Mutating a minibinder against a bacterial ASCH domain-containing protein

Our target was a bacterial ASCH domain-containing protein: MSSLTPEEFWDLYEETLDEKLDHPHIEISIAGNAEIADELLALYLSGKKSAGSGLVKDYELAGDPLPEVDNFWIILDSKNNPRCIVKTIAVEINKFSDISKKIAEAEGEGDLSVEYWKKAHRDFFTPYLNDWGIVDLDDEDVVTEFYEVVFQK

The starting minibinder was: QRLSLNELRRRAKEELAEQLRRGLLDLDVIREIALKYGVMIRSVRAEDEDGELAYEFIVGPDPFAPAQ

Predicted structure:
């Protein structure tokens, strides 16, 4: 009663549209760490973060399809309250060594430099390199999704 | 011995399926499972044959989950 379900939140968004979307692909992202969930939400809502990146080999290990343009995402806060809906508007694949300034800036981390982006992501990926069978991270494909916020309340 | 990421994900998927089968799955339980195994969980909205909403779960990379 005190909070909307993801379904109710989506229905509110749909009411703002001139016509119902035809079979939209809708996902809910659920992070286990509460502080990180709230921090990321703040970055999306402020506009400081409009992209996110992962390794193509991670998708392959998981058996998941790569991200697709026009996917919708309902973003929850740490208490599972829906707070915004974002839409994937572009997907790029680049080698880790070739990550662009555009991507580093869109991800909104640190001083927005490519060097900061690479260090942060290398530190994050390093514990899992053996799981992915990665010898040289610089040669690996990075998939980056770009988002826009289409609804918030 | 440290479990591989694939094994952690597999165990999380098994626990999600168990809670769903028991009628006990909600967003709080999903978050607890994600934390327990150190994995990311996504759910995809779907409809069953009766037109009721249901969710399928994907345990894997999540572009909205933190890299940090």
């Amino acid at each position: 009663m005190s909070s909307l379900t993801p379904e109710e939140f989506w229905d509110l968004y749909e009411e703002t549209l001139d016509e119902k979307l035809d079979h939209p692909h809708i996902e809910i992202s659920i992070a286990g760490n509460a502080e990180i969930a709230d921090e990321l939400l703040a970055l999306y809502l402020s506009g400081k973060k409009s992209a996110g990146s992962g390794l193509v080999k991670d998708y392959e290990l998981a058996g998941d399809p790569l991200p697709e343009v026009d996917n919708f995402w309902i973003i929850l806060d740490s208490k599972n309250n829906p707070r915004c809906i974002v839409k994937t508007i572009a997907v790029e694949i680049n080698k880790f060594s070739d990550i662009s300034k555009k991507i580093a800036e869109a991800e909104g981390e640190g001083d927005l430099s490519v060097e900061y982006w690479k260090k942060a992501h290398r530190d994050f990926f390093t514990p899992y390199l053996n799981d992915w069978g990665i010898v040289d991270l610089d040669d690996e494909d990075v998939v980056t999704e770009f988002y826009e916020v289409v609804f918030q309340k | 011995q440290r479990l591989s990421l694939n094994e952690l994900r597999r165990r999380a998927k098994e626990e999600l399926a168990e809670q769903l089968r028991r009628g006990l799955l909600d967003l709080d339980v999903i978050r607890e499972i994600a934390l327990k195994y150190g994995v990311m969980i996504r759910s995809v909205r779907a409809e069953d044959e009766d037109g009721e909403l249901a969710y399928e779960f994907i345990v894997g990379p999540d572009p909205f989950a933190p890299a940090q």

Nothing was measured in a lab, so every structure and outcome here was a computed prediction.

Trial 1 put R42W into the binder's first strand. Against the starting design, our first baseline, the variant lost heavily on predicted affinity. R42 had formed salt bridges with the target's E27 and D64 and leaned on its W73, whereas the variant could not be placed reliably. That acidic patch probably needed a positive charge, which tryptophan lacks.

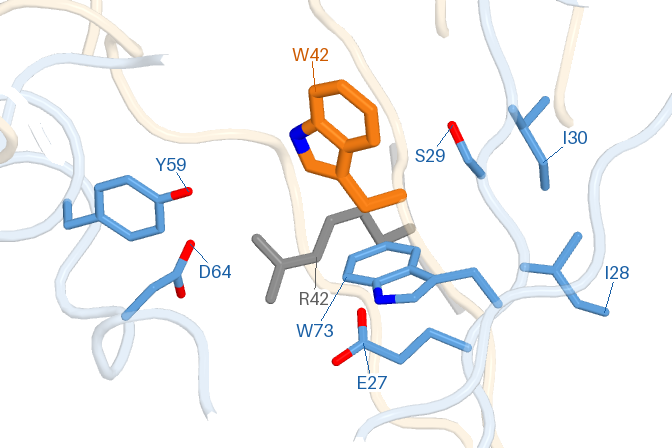
R42W, overlaid on the earlier pose near target E27, D64 and W73, with the old side chain gray, the new one orange and target residues blue. The close-ups each come from a single predicted structure, whose polar contacts are dashed; the discussion ignores those that don't recur across predictions.

Under R45K, in trial 2, predicted affinity held steady, and the baseline stayed. R45, on the same strand, had paired its backbone with target I26 and rested against it. Lysine only grazed target E7 and I26, apparently at little cost.

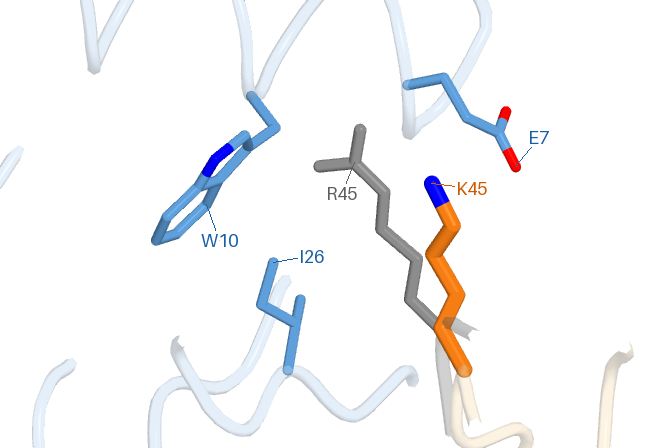
R45K beside target E7, W10 and I26.

Trial 3 combined L27M, R42M and I58L, and with these included, the binder was expected to underperform the baseline. L27, in the second helix, had nestled against target P6, L76 and N80, while I58, in the second strand, had brushed target D64. The variant sat differently, with no lasting contact from any mutated residue. Losing the R42 salt bridges was a plausible cause, though not an isolated one.

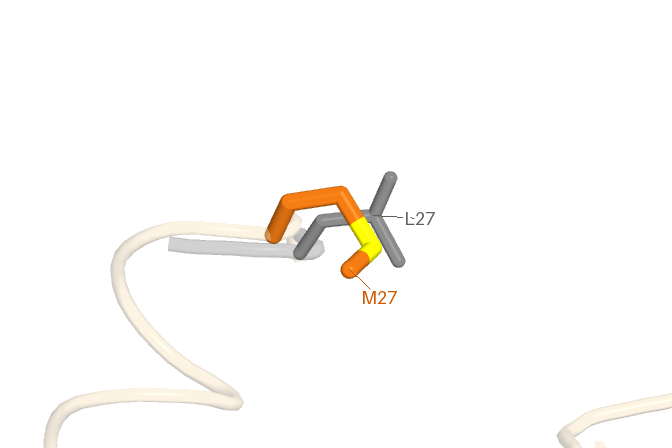
L27M, with the old binder overlaid on the new pose.

In trial 4, the modelled grip of the F64Y variant tightened, making it the baseline. In the binder's closing loop, F64 had lain against target Y44, W73, V86 and Y147. The pose shifted, and tyrosine lay against target I36 and L40 instead, while binder R9 picked up target L61 and A62. The added hydroxyl may have favored this new seat for the loop.

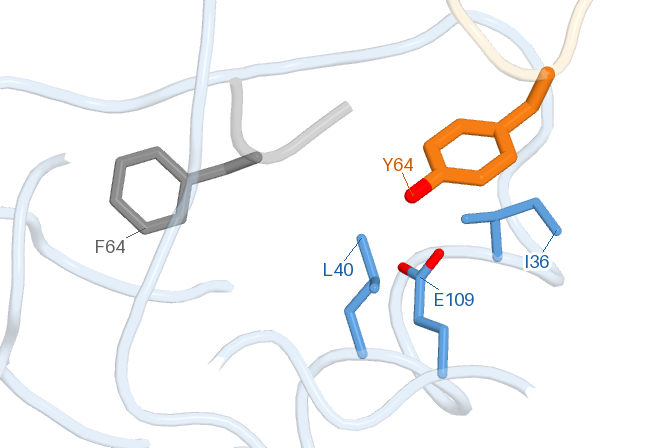
F64Y near target I36, L40 and E109, with the old binder overlaid on the new pose.

With R31F introduced in trial 5, predicted affinity fell sharply. From the second helix, R31 had hydrogen-bonded to target N80 and to the target backbone at A31 and S78. Phenylalanine found no stable partner, and the binder adopted another pose. Its ring offered no such hydrogen bonds, which probably made it a poor match for this polar site.

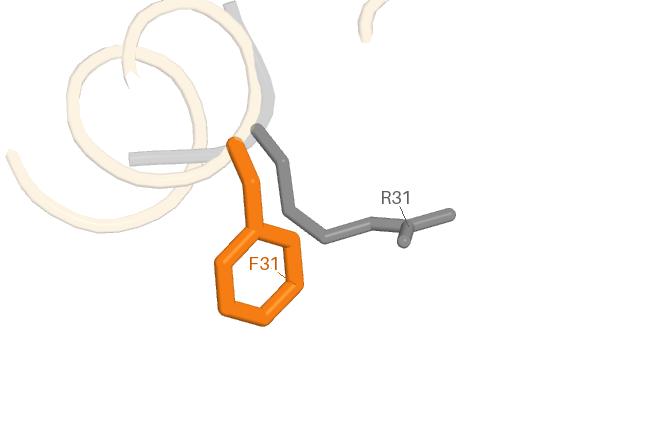
R31F, with the old binder overlaid on the new pose.

Trial 6 brought L35F, I41V and R42L. Against the baseline, this variant lost badly on predicted affinity and had no dependable pose. Binder L35 had touched target G32, and binder I41 had paired backbones with target I30. Removing the charge of R42 was again a suspect, but the other mutations could have contributed.

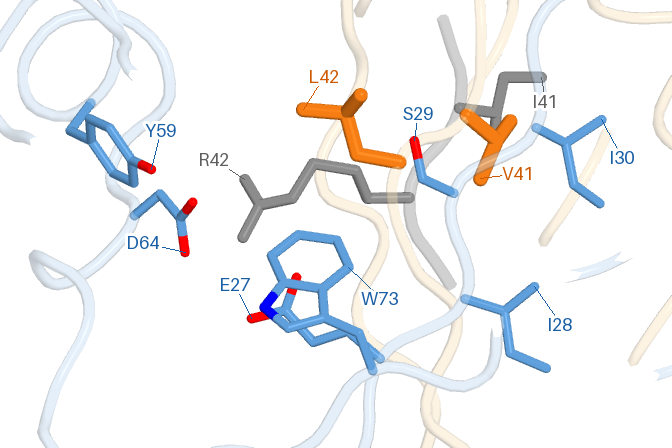
R42L and I41V, overlaid on the earlier pose near target E27, I30, D64 and W73.

Under R45H, in trial 7, predicted affinity went up, and the mutation was carried forward. Histidine kept the backbone hydrogen bond to target I26 but gave up arginine's packing there. Elsewhere, binder S43 added a hydrogen bond to the backbone of target I28 and binder M40 met target G32, while some other contacts lapsed. The gain may have come from these adjustments, since histidine itself added no contact.

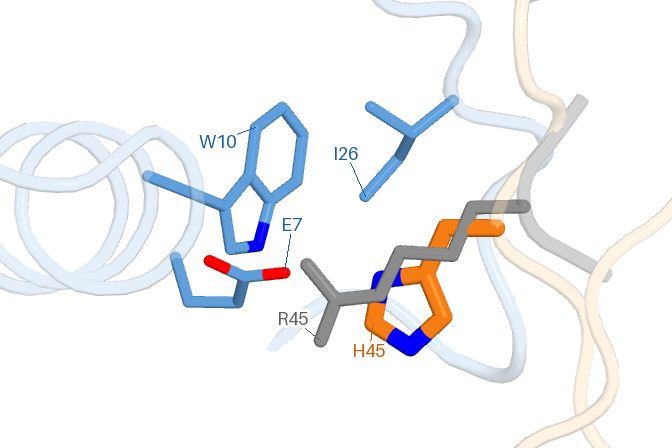
R45H beside target E7, W10 and I26.

Trial 8 made L20A in the first helix, and with it the binder was expected to track the baseline closely. Neither leucine nor alanine engaged the target steadily, which fitted the tie. The baseline stayed.

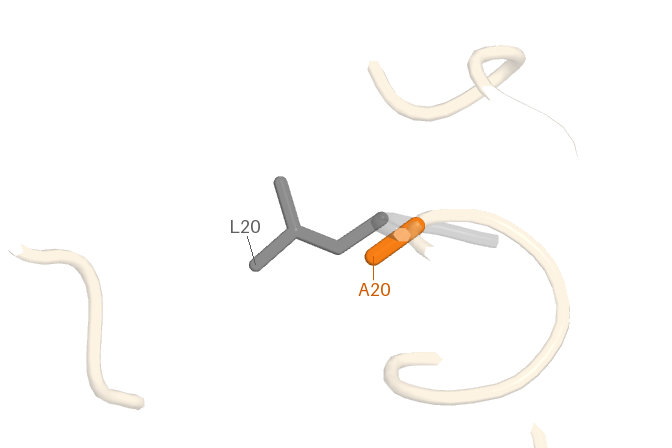
L20A, with no target residue near enough to draw.

Trial 9 combined L35A, H45R and Y64D, and the modelled grip neither tightened nor loosened. Binder position 35 had no lasting contact before or after, and arginine regained its packing on target I26. Aspartate gave up tyrosine's contact with target I36 and hydrogen-bonded to target N33, but sat near the like charge of target E35. Gains and losses may have cancelled, and the set was not kept.

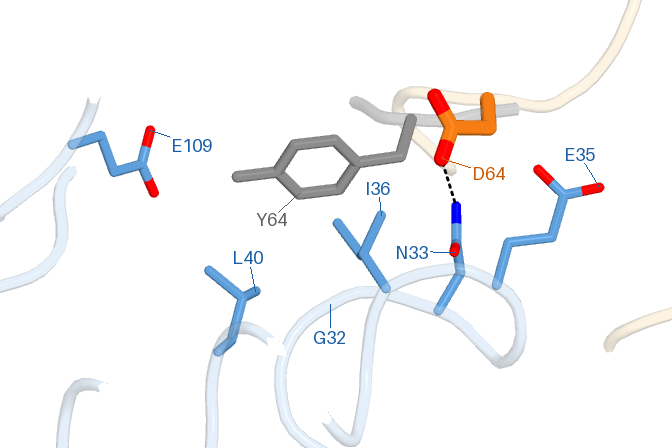
Y64D among target N33, E35, I36 and L40.

With E47Y introduced in trial 10, predicted affinity fell steeply. E47, in the binder's first strand, had only skimmed target H23, yet the variant had no convincing placement. The contacts did not explain so large a loss.

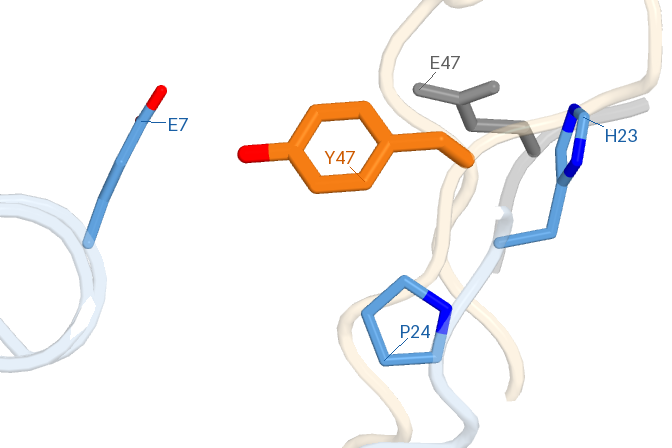
E47Y, overlaid on the earlier pose near target E7, H23 and P24.

Trial 11 joined N6A, S43V and D62S. Against the baseline, the variant lost on predicted affinity. In the first helix, alanine dropped the contact with target L61. Valine preserved backbone pairing with target I28 but lacked serine's additional hydrogen bond, and in the closing loop S62 lost aspartate's hydrogen bond to target N33. Any of these could have mattered.

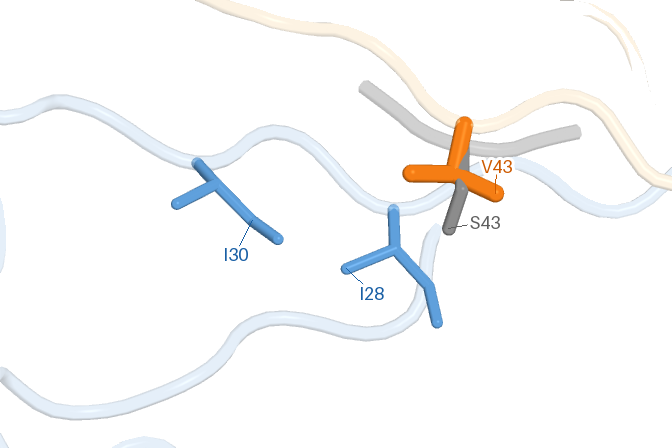
S43V beside target I28 and I30.

Under R31N, in trial 12, predicted affinity held steady, so arginine remained. Asparagine let go of target A34 and S78 but still hydrogen-bonded to target N80. Set beside R31F, this suggested that a polar group able to bond with N80 mattered more than length or charge.

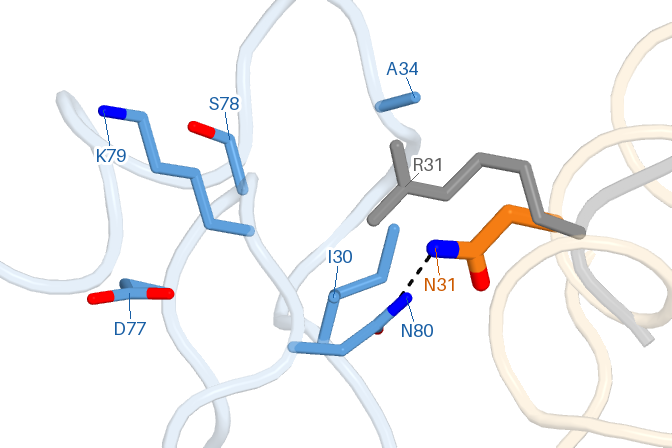
R31N near target A34, S78 and N80.

Trial 13 made D62H, and with it the binder was expected to fall short of the baseline. The hydrogen bond to target N33 disappeared, leaving histidine in glancing contact with target F124. Binder L5 and D28 also lost hydrogen bonds to target D131 and N80, respectively. The small carboxylate may have anchored the loop and helped seat the rest.

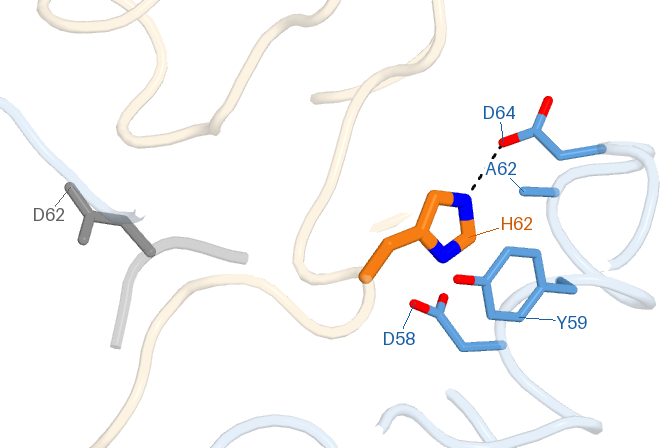
D62H near target D58, Y59, A62 and D64, with the old binder overlaid on the new pose.

Trial 14 combined R2P, K13E and M40A, and the modelled grip loosened greatly. Binder R2 and K13 had formed salt bridges with target D131 and D64, respectively, and binder M40 had rested on target G32. No reliable pose emerged. Removing one positive charge and reversing another probably suited this acidic surface poorly, although no single mutation could be blamed.

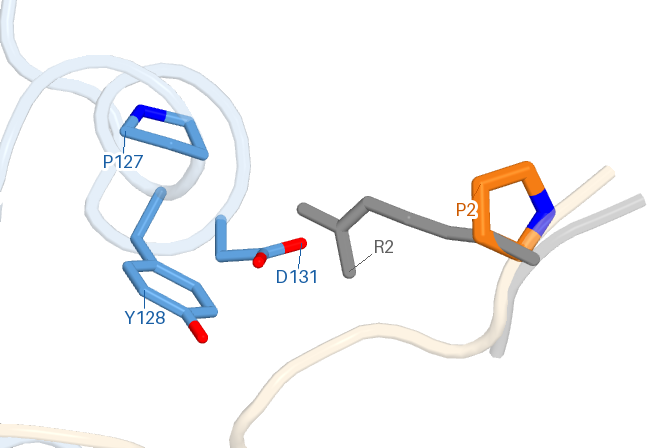
R2P, overlaid on the earlier pose near target P127, Y128 and D131.

With Q19A, L20A and H45R introduced in trial 15, predicted affinity rose, and all three entered the baseline. Neither first-helix position held the target before or after. Arginine again rested on target I26, and binder L53 reached target E7. Yet L20A alone had tied, and histidine had earlier beaten arginine, so the contacts offered no clear explanation and the credit belonged to the combination.

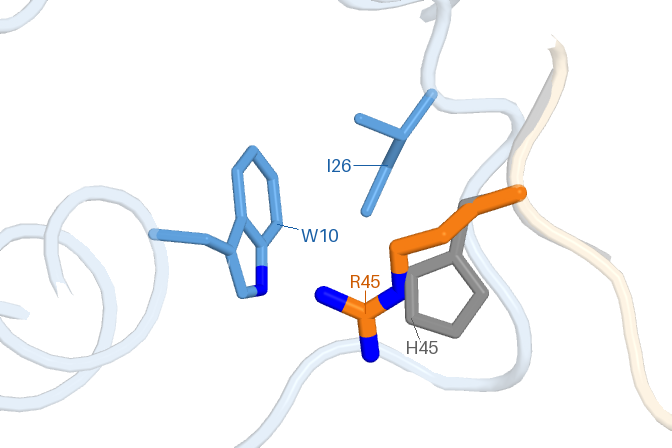
H45R beside target W10 and I26.

In trial 16, the N6D variant tied with the baseline on predicted affinity and was not kept. Aspartate made only faint contact with target L61, where asparagine had rested, while binder P61 regained target W132. Close packing at binder position 6 seemed dispensable.

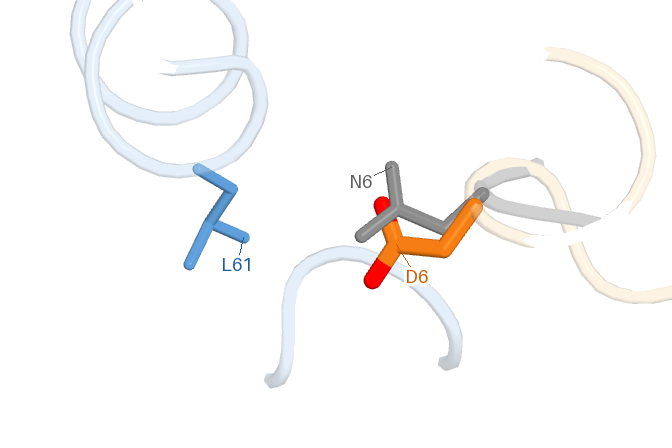
N6D beside target L61.

The best design was therefore that of trial 15, predicted to bind far better than the start. It carried Q19A, L20A and F64Y, with position 45 back at arginine: QRLSLNELRRRAKEELAEAARRGLLDLDVIREIALKYGVMIRSVRAEDEDGELAYEFIVGPDPYAPAQ

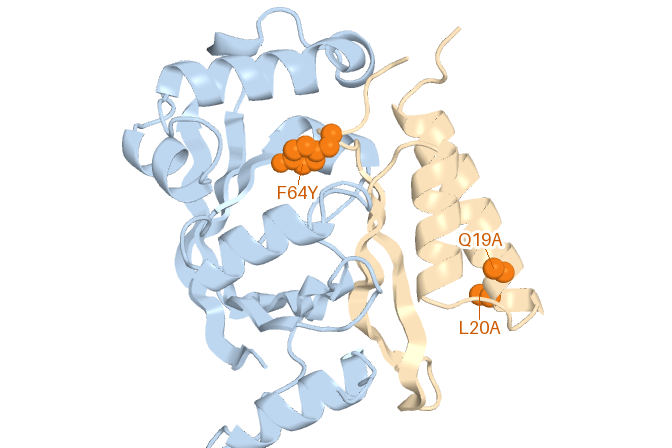
The final complex, with the target pale blue, the binder pale orange and the side chains changed by Q19A, L20A and F64Y as orange spheres.

So what did this target want? The predictions favored a binder strand pairing through positions 43 and 45 with the backbone of target I28 and I26, with arginine, lysine or histidine all workable at 45. They favored positive side chains facing the target's acids, most clearly R42 against target E27, and less certainly R2 and K13. Binder L5, R9 and L27 also sat in the interface but were never varied alone.

At binder position 31, the predictions favored a hydrogen-bonding partner for target N80. In the closing loop, they favored aspartate at 62 for target N33, and tyrosine over phenylalanine at 64, which in the final design lay on target I36 and L40 and hydrogen-bonded to target E109. They argued against hydrophobic replacements for R42, phenylalanine at 31, histidine at 62 and, for reasons the contacts left open, tyrosine at 47.